# Nanobody swaps against prefoldin subunit alpha

The target is prefoldin subunit alpha from the archaeal family Pyrodictiaceae, possibly a single domain of the full protein. The site is a helical surface with many arginines and lysines and some hydrophobic and aromatic side chains among them. The binder is a 112-residue nanobody (VHH).

Target sequence: MPDAVSFYRELEELSQRHAKLVKRLEMYTRRLKVDPSDEELQERVLLYLRKLRVIRNKLIRRLEEGIDFSDQSSASIAAKEGIEILSEYMVLGGLYLEKEALQDVLKLAESKRGARLLETAIEDIKRDIEEVNRLEELLQQLHG

Starting nanobody: EVQLVESGGGLVQAGGSLRLSCVASGITIEDDYLAWYRQPPGNERDWVATIDDDRTKYADSVKGRFTVSRDNAKNTLYLQMNSLEPEDTATYYCWDRDEEIWGQGTLVTVSS

Modelled complex:
């Protein structure tokens, strides 16, 4: 069970990497909308879906383990406040944007416009959307 | 099969050079936070160098002598080691922080 200081550091790092990867996914998805049959762009989209999945799974795992908030040191109290702020920004920003991008990818996969590689990943993409919803719920529980 | 495989280690005389490679398979290292660590005989694993996008950082003991780089097209991380010293003797490991995986290591022995 991680303490507040260690989890704050992990959340700060992962939220920054998450934001970067969402921007990458948005860029490749926008380009793929122009020609959904482009296999190289489909491979790039699938790559960033996987990278985002790794980040979500790390965060879900840590949050389901629980976080030890019992330490009353000034560092731990500051970390708890930082966790609440970062959690809110992630829910309202990064995870919201990721969900929109995942929905766009799913539409391309179901579009019958030749996105054959994405078609093989439809169930994975649907599961990714469910995991974003789960992570949003877990982060919101930190606020009470 | 997800793995990192280091190579390029061996025996070299002090003052020499070696180039280590770390080939990734089953994952793509582009945009990942990557690092080299080393474990001297009988000691704990020490950080050597980090690469994140085009930003590099080095431990003080290797700064100016070692260069970390990556080739995304070959899915490979490199460590160029120059002006090697006996205290550089260690098993060198690559690490992908995003994927949380380590390579198996490659032994570098620097003789005096």
């Amino acid at each position: 069970m991680p303490d507040a200081v260690s989890f704050y550091r992990e959340l700060e790092e992962l939220s920054q990497r998450h934001a970067k990867l969402v921007k990458r996914l948005e860029m490749y998805t926008r380009r793929l909308k122009v020609d959904p049959s482009d296999e190289e762009l489909q491979e790039r989209v699938l790559l960033y879906l996987r990278k985002l999945r790794v980040i979500r799974n790390k965060l879900i795992r840590r949050l389901e383990e629980g976080i030890d908030f019992s330490d009353q040191s000034s560092a731990s109290i500051a970390a708890k406040e930082g966790i609440e702020i970062l959690s809110e920004y992630m829910v309202l920003g990064g995870l919201y944007l990721e969900k929109e991008a995942l929905q766009d990818v799913l539409k391309l996969a179901e579009s019958k416009r030749g996105a054959r590689l994405l078609e093989t990943a439809i169930e994975d993409i649907k599961r990714d959307i469910e995991e974003v919803n789960r992570l949003e719920e877990l982060l919101q529980q930190l606020h009470g | 099969e997800v793995q990192l495989v280091e190579s390029g280690g061996g025996l070299v005389q002090a003052g020499g050079s070696l180039r280590l490679s770390c080939v990734a398979s089953g994952i793509t290292i582009e945009d990942d936070y990557l690092a080299w660590y080393r474990q001297p005989p009988g000691n704990e694993r020490d950080w050597v160098a980090t690469i994140d996008d085009d930003r590099t950082k080095y431990a003080d003991s290797v700064k100016g002598r070692f260069t970390v780089s990556r080739d995304n097209a070959k899915n490979t991380l490199y460590l160029q080691m120059n002006s090697l010293e006996p205290e550089d003797t260690a098993t060198y490991y690559c690490w992908d922080r995003d994927e949380e995986i380590w390579g198996q290591g490659t032994l570098v022995t620097v003789s005096s």

Residues are numbered sequentially along each chain, not by an antibody scheme. All structures and outcomes here come from computation, not experiment. Each round makes one swap in the current lead, meaning the best design so far, and compares the result with it.

## Round 1: T to D at position 28

The variant with T to D at position 28 is predicted to bind far less tightly than the starting nanobody. In CDR1, T28 rests against target L47 and forms a backbone hydrogen bond with target K51. With aspartate, no reliable pose emerges. A charge beside the leucine may be unfavorable, but there are no new contacts to confirm this.

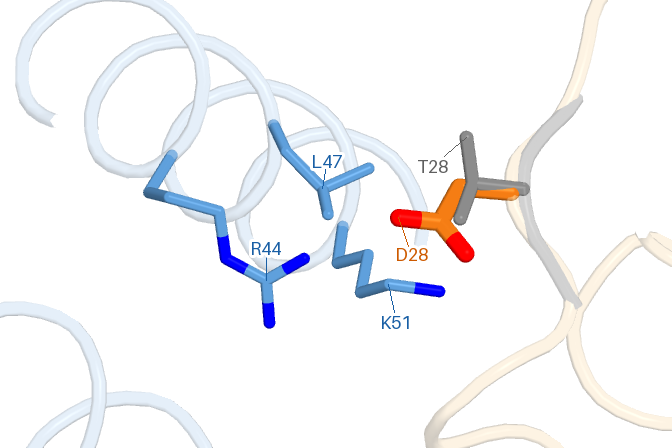
T to D at position 28, laid onto the earlier pose near target R44, L47 and K51, with the old side chain gray, the new one orange and target residues blue. In every panel, a dashed line is a polar contact in that particular model; some don't hold up in repeat predictions, and the text doesn't count them.

## Round 2: R to T at position 97

Compared with the current lead, the binder carrying R to T at position 97 shows a large loss of predicted affinity. In CDR3, R97 forms a salt bridge with target E13 and a backbone hydrogen bond with target K58, although it also lies near the like charge of target R17. The threonine variant cannot be placed with confidence, so the cause stays open.

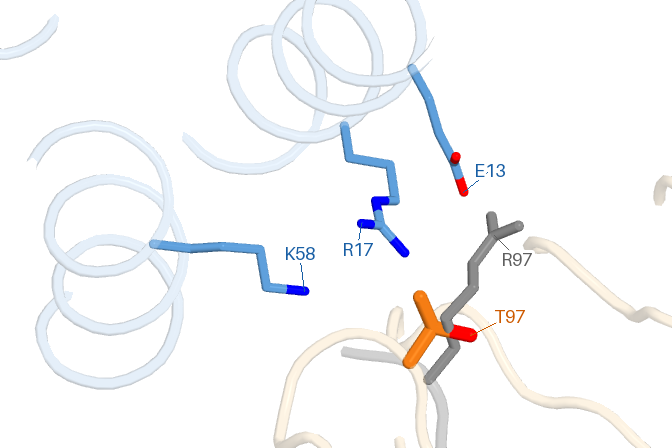
R to T at position 97, with target E13, R17 and K58.

## Round 3: E to L at position 99

Following E to L at position 99, predicted affinity increases, and the variant becomes the current lead. E99 in CDR3 forms a salt bridge with target R50, whereas leucine packs against target L47, R50 and K51. Arginine and lysine have long hydrocarbon stems, which together with L47 plausibly make a good seat for a nonpolar side chain.

The pose also shifts. Binder I27 now meets target L47, binder D98 meets target K51, and the backbone of binder D31 bonds to target R24. Binder T28 loses its earlier contacts, and binder E30 its salt bridge with target R44. The gain may reflect this whole rearrangement.

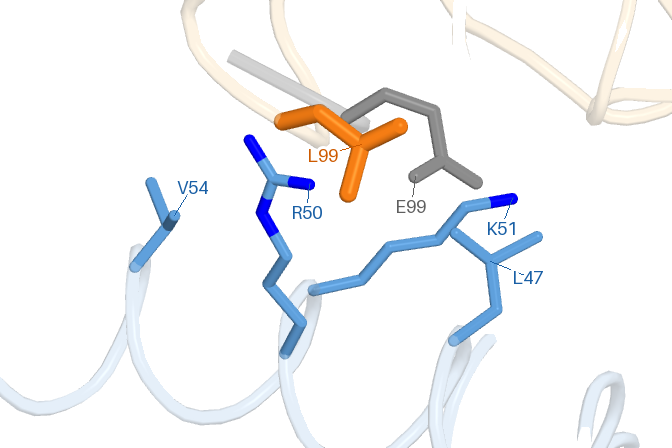
E to L at position 99, with the old binder laid onto the new pose beside target L47, R50, K51 and V54.

## Round 4: D to E at position 31

The variant with D to E at position 31 is predicted to bind more tightly than the current lead and replaces it. D31 in CDR1 makes backbone hydrogen bonds to target R17 and R24, lies against R24 and hydrogen-bonds to target Y48. Glutamate keeps all of this and adds a hydrogen bond to target Y28. Its extra methylene probably lets the same charge reach both tyrosines. The gain comes even though binder R97 again sits near the positive charge of target R17.

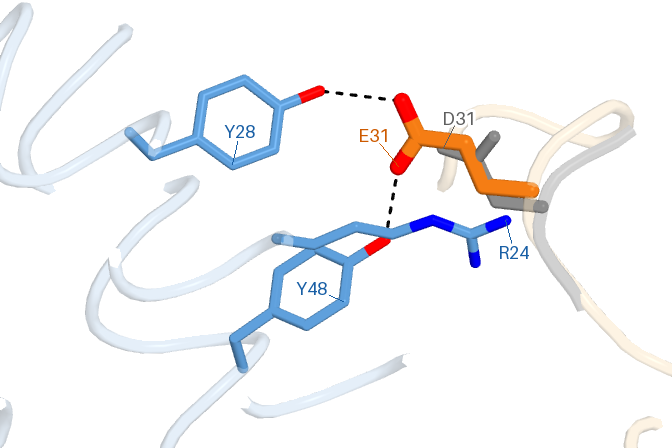
D to E at position 31, with target R24, Y28 and Y48.

## Round 5: T to P at position 28

Relative to the current lead, the binder carrying T to P at position 28 shows essentially no change in predicted affinity, and the swap is not kept. T28 by now hydrogen-bonds to target R44, and proline packs against that arginine instead. The threonine hydroxyl therefore seems dispensable in this pose.

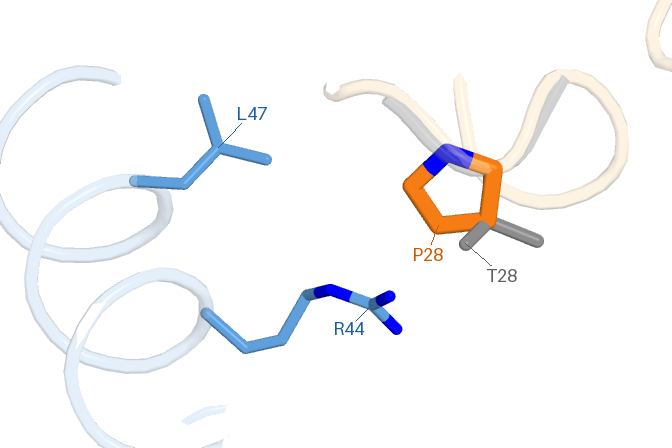
T to P at position 28, with target R44 and L47.

## Round 6: D to Q at position 52

Computed affinity decreases after D to Q at position 52, so the current lead stays. D52 in CDR2 forms a salt bridge with target K20, while neutral glutamine finds no lasting partner. The bridges from binder D53 to target K20 and from binder D98 to target R17 also disappear. A new one between binder E31 and target R24 apparently does not make up for them.

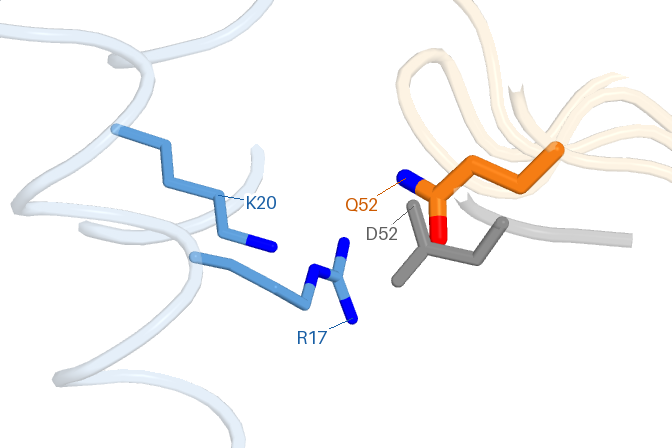
D to Q at position 52, with target R17 and K20.

## Round 7: E to Y at position 100

The variant with E to Y at position 100 is expected to bind less tightly than the current lead and is set aside. E100 in CDR3 lies against target V54 and forms a salt bridge with target K58. Tyrosine packs against target E10, E13, L14 and K58, with a backbone hydrogen bond to K58.

The pose shifts, giving binder I27 and T28 contacts with target K51. It also separates binder T28, E31 and D53 from target R44, R24 and K20, respectively. The ring's extra packing seems not to repay the lost charge pair and these changes.

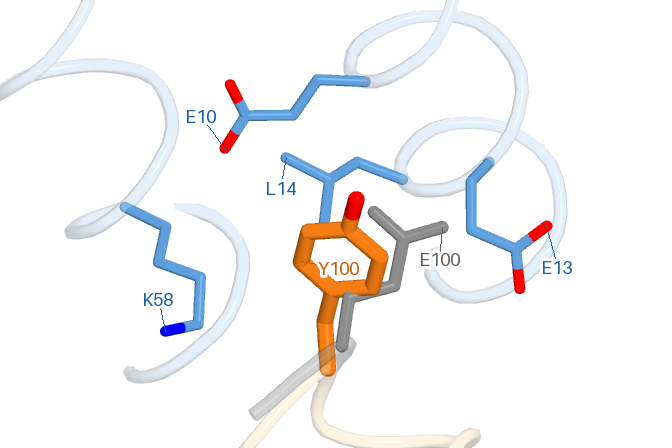
E to Y at position 100, with the old binder laid onto the new pose beside target E10, E13, L14 and K58.

## Round 8: D to H at position 32

Against the current lead, the binder carrying D to H at position 32 shows a large drop in predicted affinity and is not kept. D32 in CDR1 forms a salt bridge with target K51. Histidine touches and hydrogen-bonds to that lysine but has no negative charge. Binder D98 trades its bridge to target R17 for one to K51, and binder T28 loses target R44. The swap thus appears to disturb pairings beyond its own position.

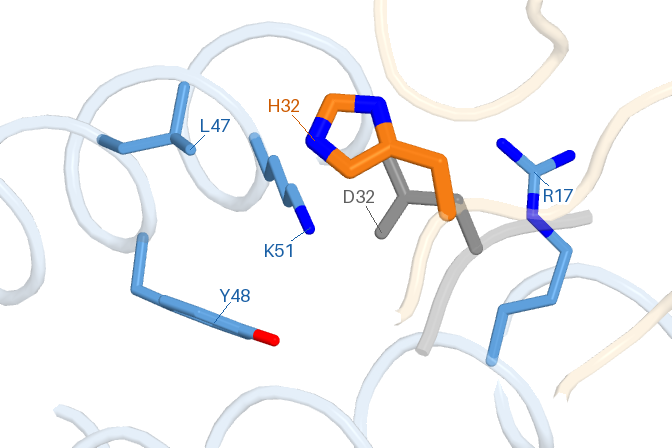
D to H at position 32, with target R17, L47, Y48 and K51.

## Round 9: D to A at position 53

With the current lead as reference, modelled affinity decreases following D to A at position 53, and the aspartate stays. D53 in CDR2 forms a salt bridge with target K20, and alanine makes no persistent contact. Nothing else changes appreciably, so the lost charge pair is the likely cause.

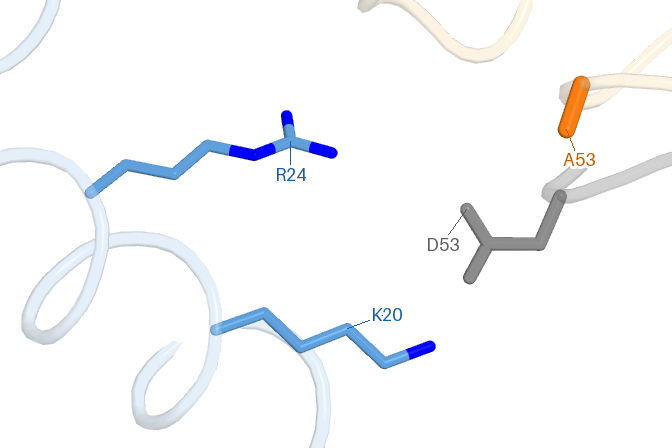
D to A at position 53, with target K20 and R24.

## Round 10: D to F at position 98

The variant with D to F at position 98 is predicted to bind much less tightly than the current lead and is dropped. D98 in CDR3 forms a salt bridge with target R17 and lies against target K51. Phenylalanine leaves the complex without a dependable pose. Removing an acid from between two basic residues is a plausible cause, and bulk may contribute.

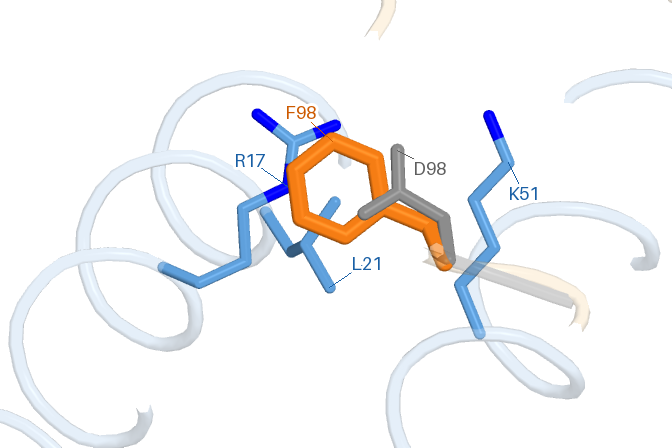
D to F at position 98, laid onto the earlier pose near target R17, L21 and K51.

## Round 11: D to Q at position 32

Compared with the current lead, the binder carrying D to Q at position 32 shows a loss of computed affinity and is not kept. The salt bridge to target K51 becomes a hydrogen bond. New bridges from binder E30 to target R44 and from binder D98 to K51 may soften the loss, which is smaller than with histidine. A neutral hydrogen-bonding group still seems a poor substitute for the charge.

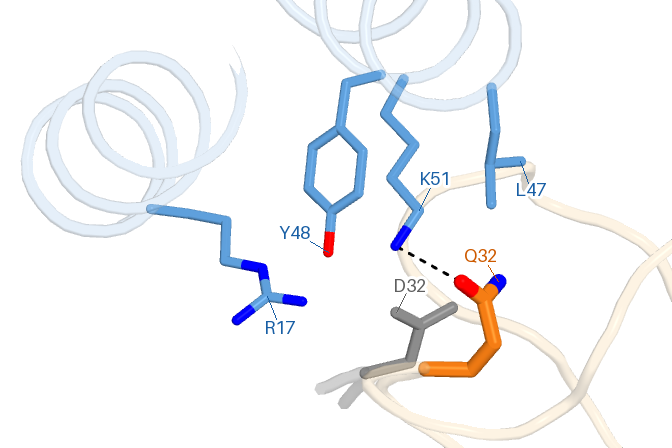
D to Q at position 32, with target R17, L47, Y48 and K51.

## Round 12: G to V at position 26

Predicted affinity falls following G to V at position 26, leaving the current lead in place. G26 in CDR1 only grazes target L47, and valine has no stable contact. Binder T28 loses its hydrogen bond to target R44. Glycine may allow a loop shape that branched valine resists, though the contacts alone cannot show this.

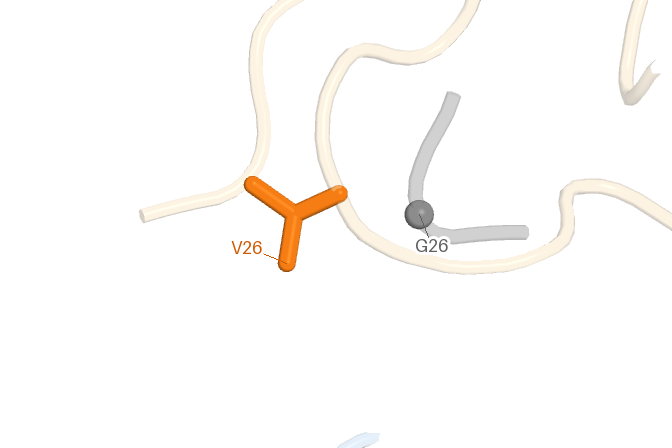
G to V at position 26, with no target residue close enough to be drawn.

## Round 13: D to Y at position 32

The variant with D to Y at position 32 is predicted to bind far more weakly than the current lead and is discarded. Tyrosine only brushes target K51, where aspartate forms a salt bridge. Binder E31 and D98 form new bonds with K51, and binder Y33 meets target R17, but E31 loses target R24 and binder T28 loses target R44. All three replacements of D32 remove the charge and the two rings fare worst, suggesting that both charge and compactness matter.

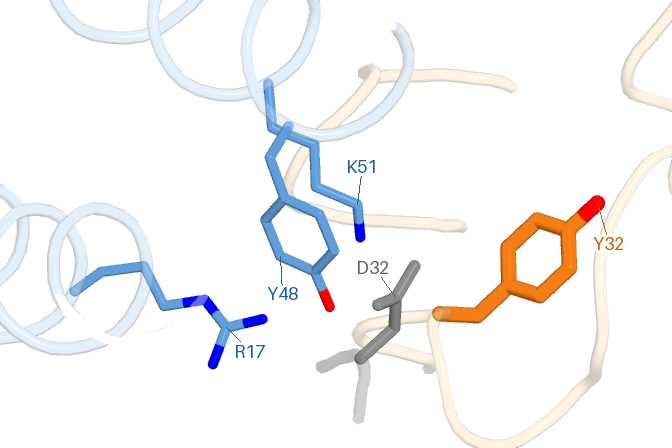
D to Y at position 32, with target R17, Y48 and K51.

## Round 14: R to F at position 97

Relative to the current lead, the binder carrying R to F at position 97 shows about the same predicted affinity, and the swap is not adopted. Phenylalanine makes only a glancing contact with target V54. The salt bridge to target E13 goes, but so does the like-charge pairing with target R17. Binder Y33 gains a hydrogen bond to E13, while binder R55 comes near the like charge of target K20. These changes may roughly cancel.

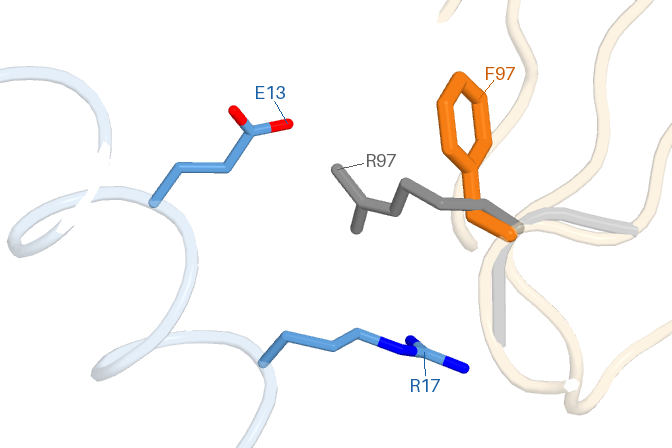
R to F at position 97, with target E13 and R17.

## Round 15: E to F at position 100

Modelled affinity decreases following E to F at position 100, so the current lead stands. Like tyrosine, phenylalanine gives up the salt bridge to target K58, packs against target E10, E13, L14 and K58, and shifts the pose. Binder I27 and T28 gain packing, but binder T28, E31 and D52 lose contacts with target R44, R24 and K20, respectively. Since both rings behave alike, the tyrosine hydroxyl is unlikely to explain the earlier loss.

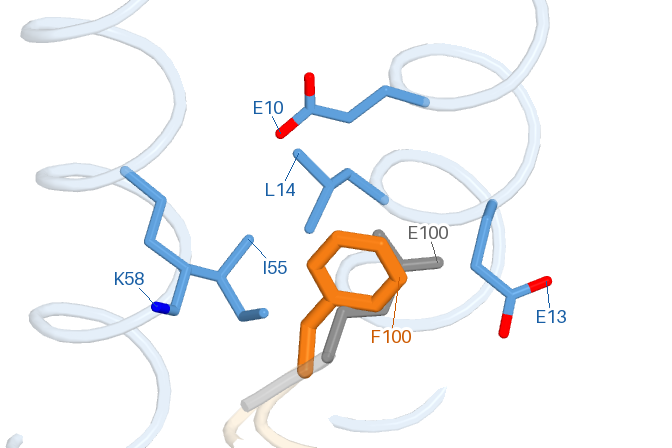
E to F at position 100, with the old binder laid onto the new pose beside target E10, E13, L14, I55 and K58.

## Round 16: D to G at position 98

The variant with D to G at position 98 is expected to bind far less tightly than the current lead and is not kept. Glycine has no side chain to offer target R17 or K51, and no trustworthy pose results. With both a large and a minimal replacement faring badly, loss of the carboxylate is a likelier explanation than crowding.

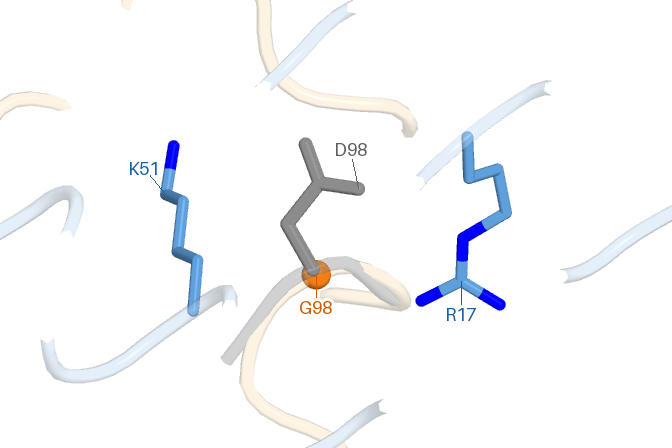
D to G at position 98, laid onto the earlier pose near target R17 and K51.

## Round 17: R to S at position 97

Compared with the current lead, the binder carrying R to S at position 97 shows a gain in predicted affinity and takes its place. Serine has no steady contact of its own, so both the bridge to target E13 and the like-charge pairing with target R17 vanish. Binder Y33 now hydrogen-bonds to E13 and packs against R17, suggesting that serine relieves repulsion and makes room for the tyrosine.

Small size alone is not a sufficient explanation, since threonine fares very badly in round 2. That swap is made in the starting design, before the pose shift, and the contacts do not reveal whether background or side-chain shape accounts for the difference.

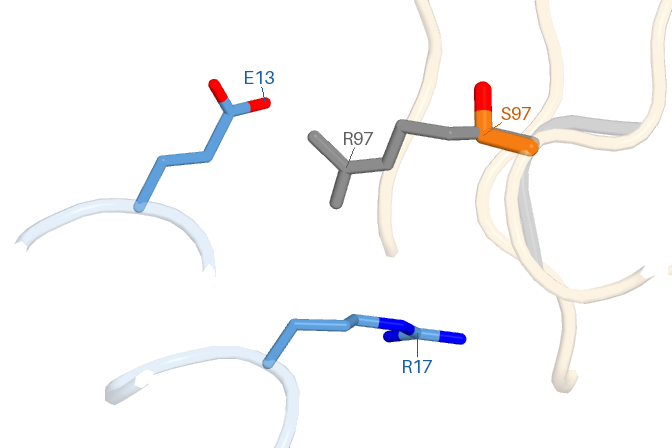
R to S at position 97, with target E13 and R17.

## The final design

The best design carries E to L at position 99, D to E at position 31 and R to S at position 97. It has a confidently modelled interface and is predicted to bind far more tightly than the starting nanobody.

Final nanobody: EVQLVESGGGLVQAGGSLRLSCVASGITIEEDYLAWYRQPPGNERDWVATIDDDRTKYADSVKGRFTVSRDNAKNTLYLQMNSLEPEDTATYYCWDSDLEIWGQGTLVTVSS

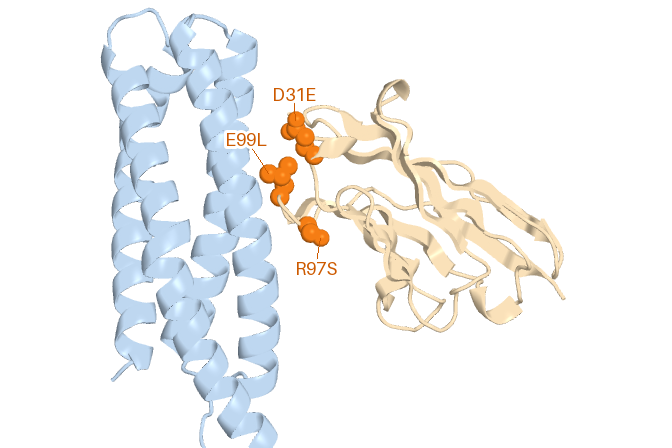
The whole final complex, with the target pale blue, the binder pale orange and the side chains that differ from the start as orange spheres.

## What this target wants from a binder

The predictions favor acidic side chains facing the target's basic residues. Binder D32 pairs with target K51, D98 with R17, and E100 with K58, while binder D52 and D53 share target K20 and also reach R17 and R24, respectively. Every replacement tried at these positions lowers predicted affinity, most sharply at 98 and with rings at 32. At binder position 31, the longer glutamate is preferred, reaching target Y28 and Y48 and, in the final model, R44.

The exception among the acidic positions tested is 99, where the models favor leucine against target L47 and the stems of R50 and K51. At binder position 97 they favor serine in the final background, with binder Y33 engaging target E13 and R17. Binder position 28 accepts threonine or proline in the later pose, and position 26 does better with glycine than valine.

The predictions argue against neutralizing the paired acids, even for an aromatic ring that adds packing. They also disfavor aspartate at 28 and threonine at 97, at least in the starting design, so neither extra negative charge nor removal of a positive one helps automatically.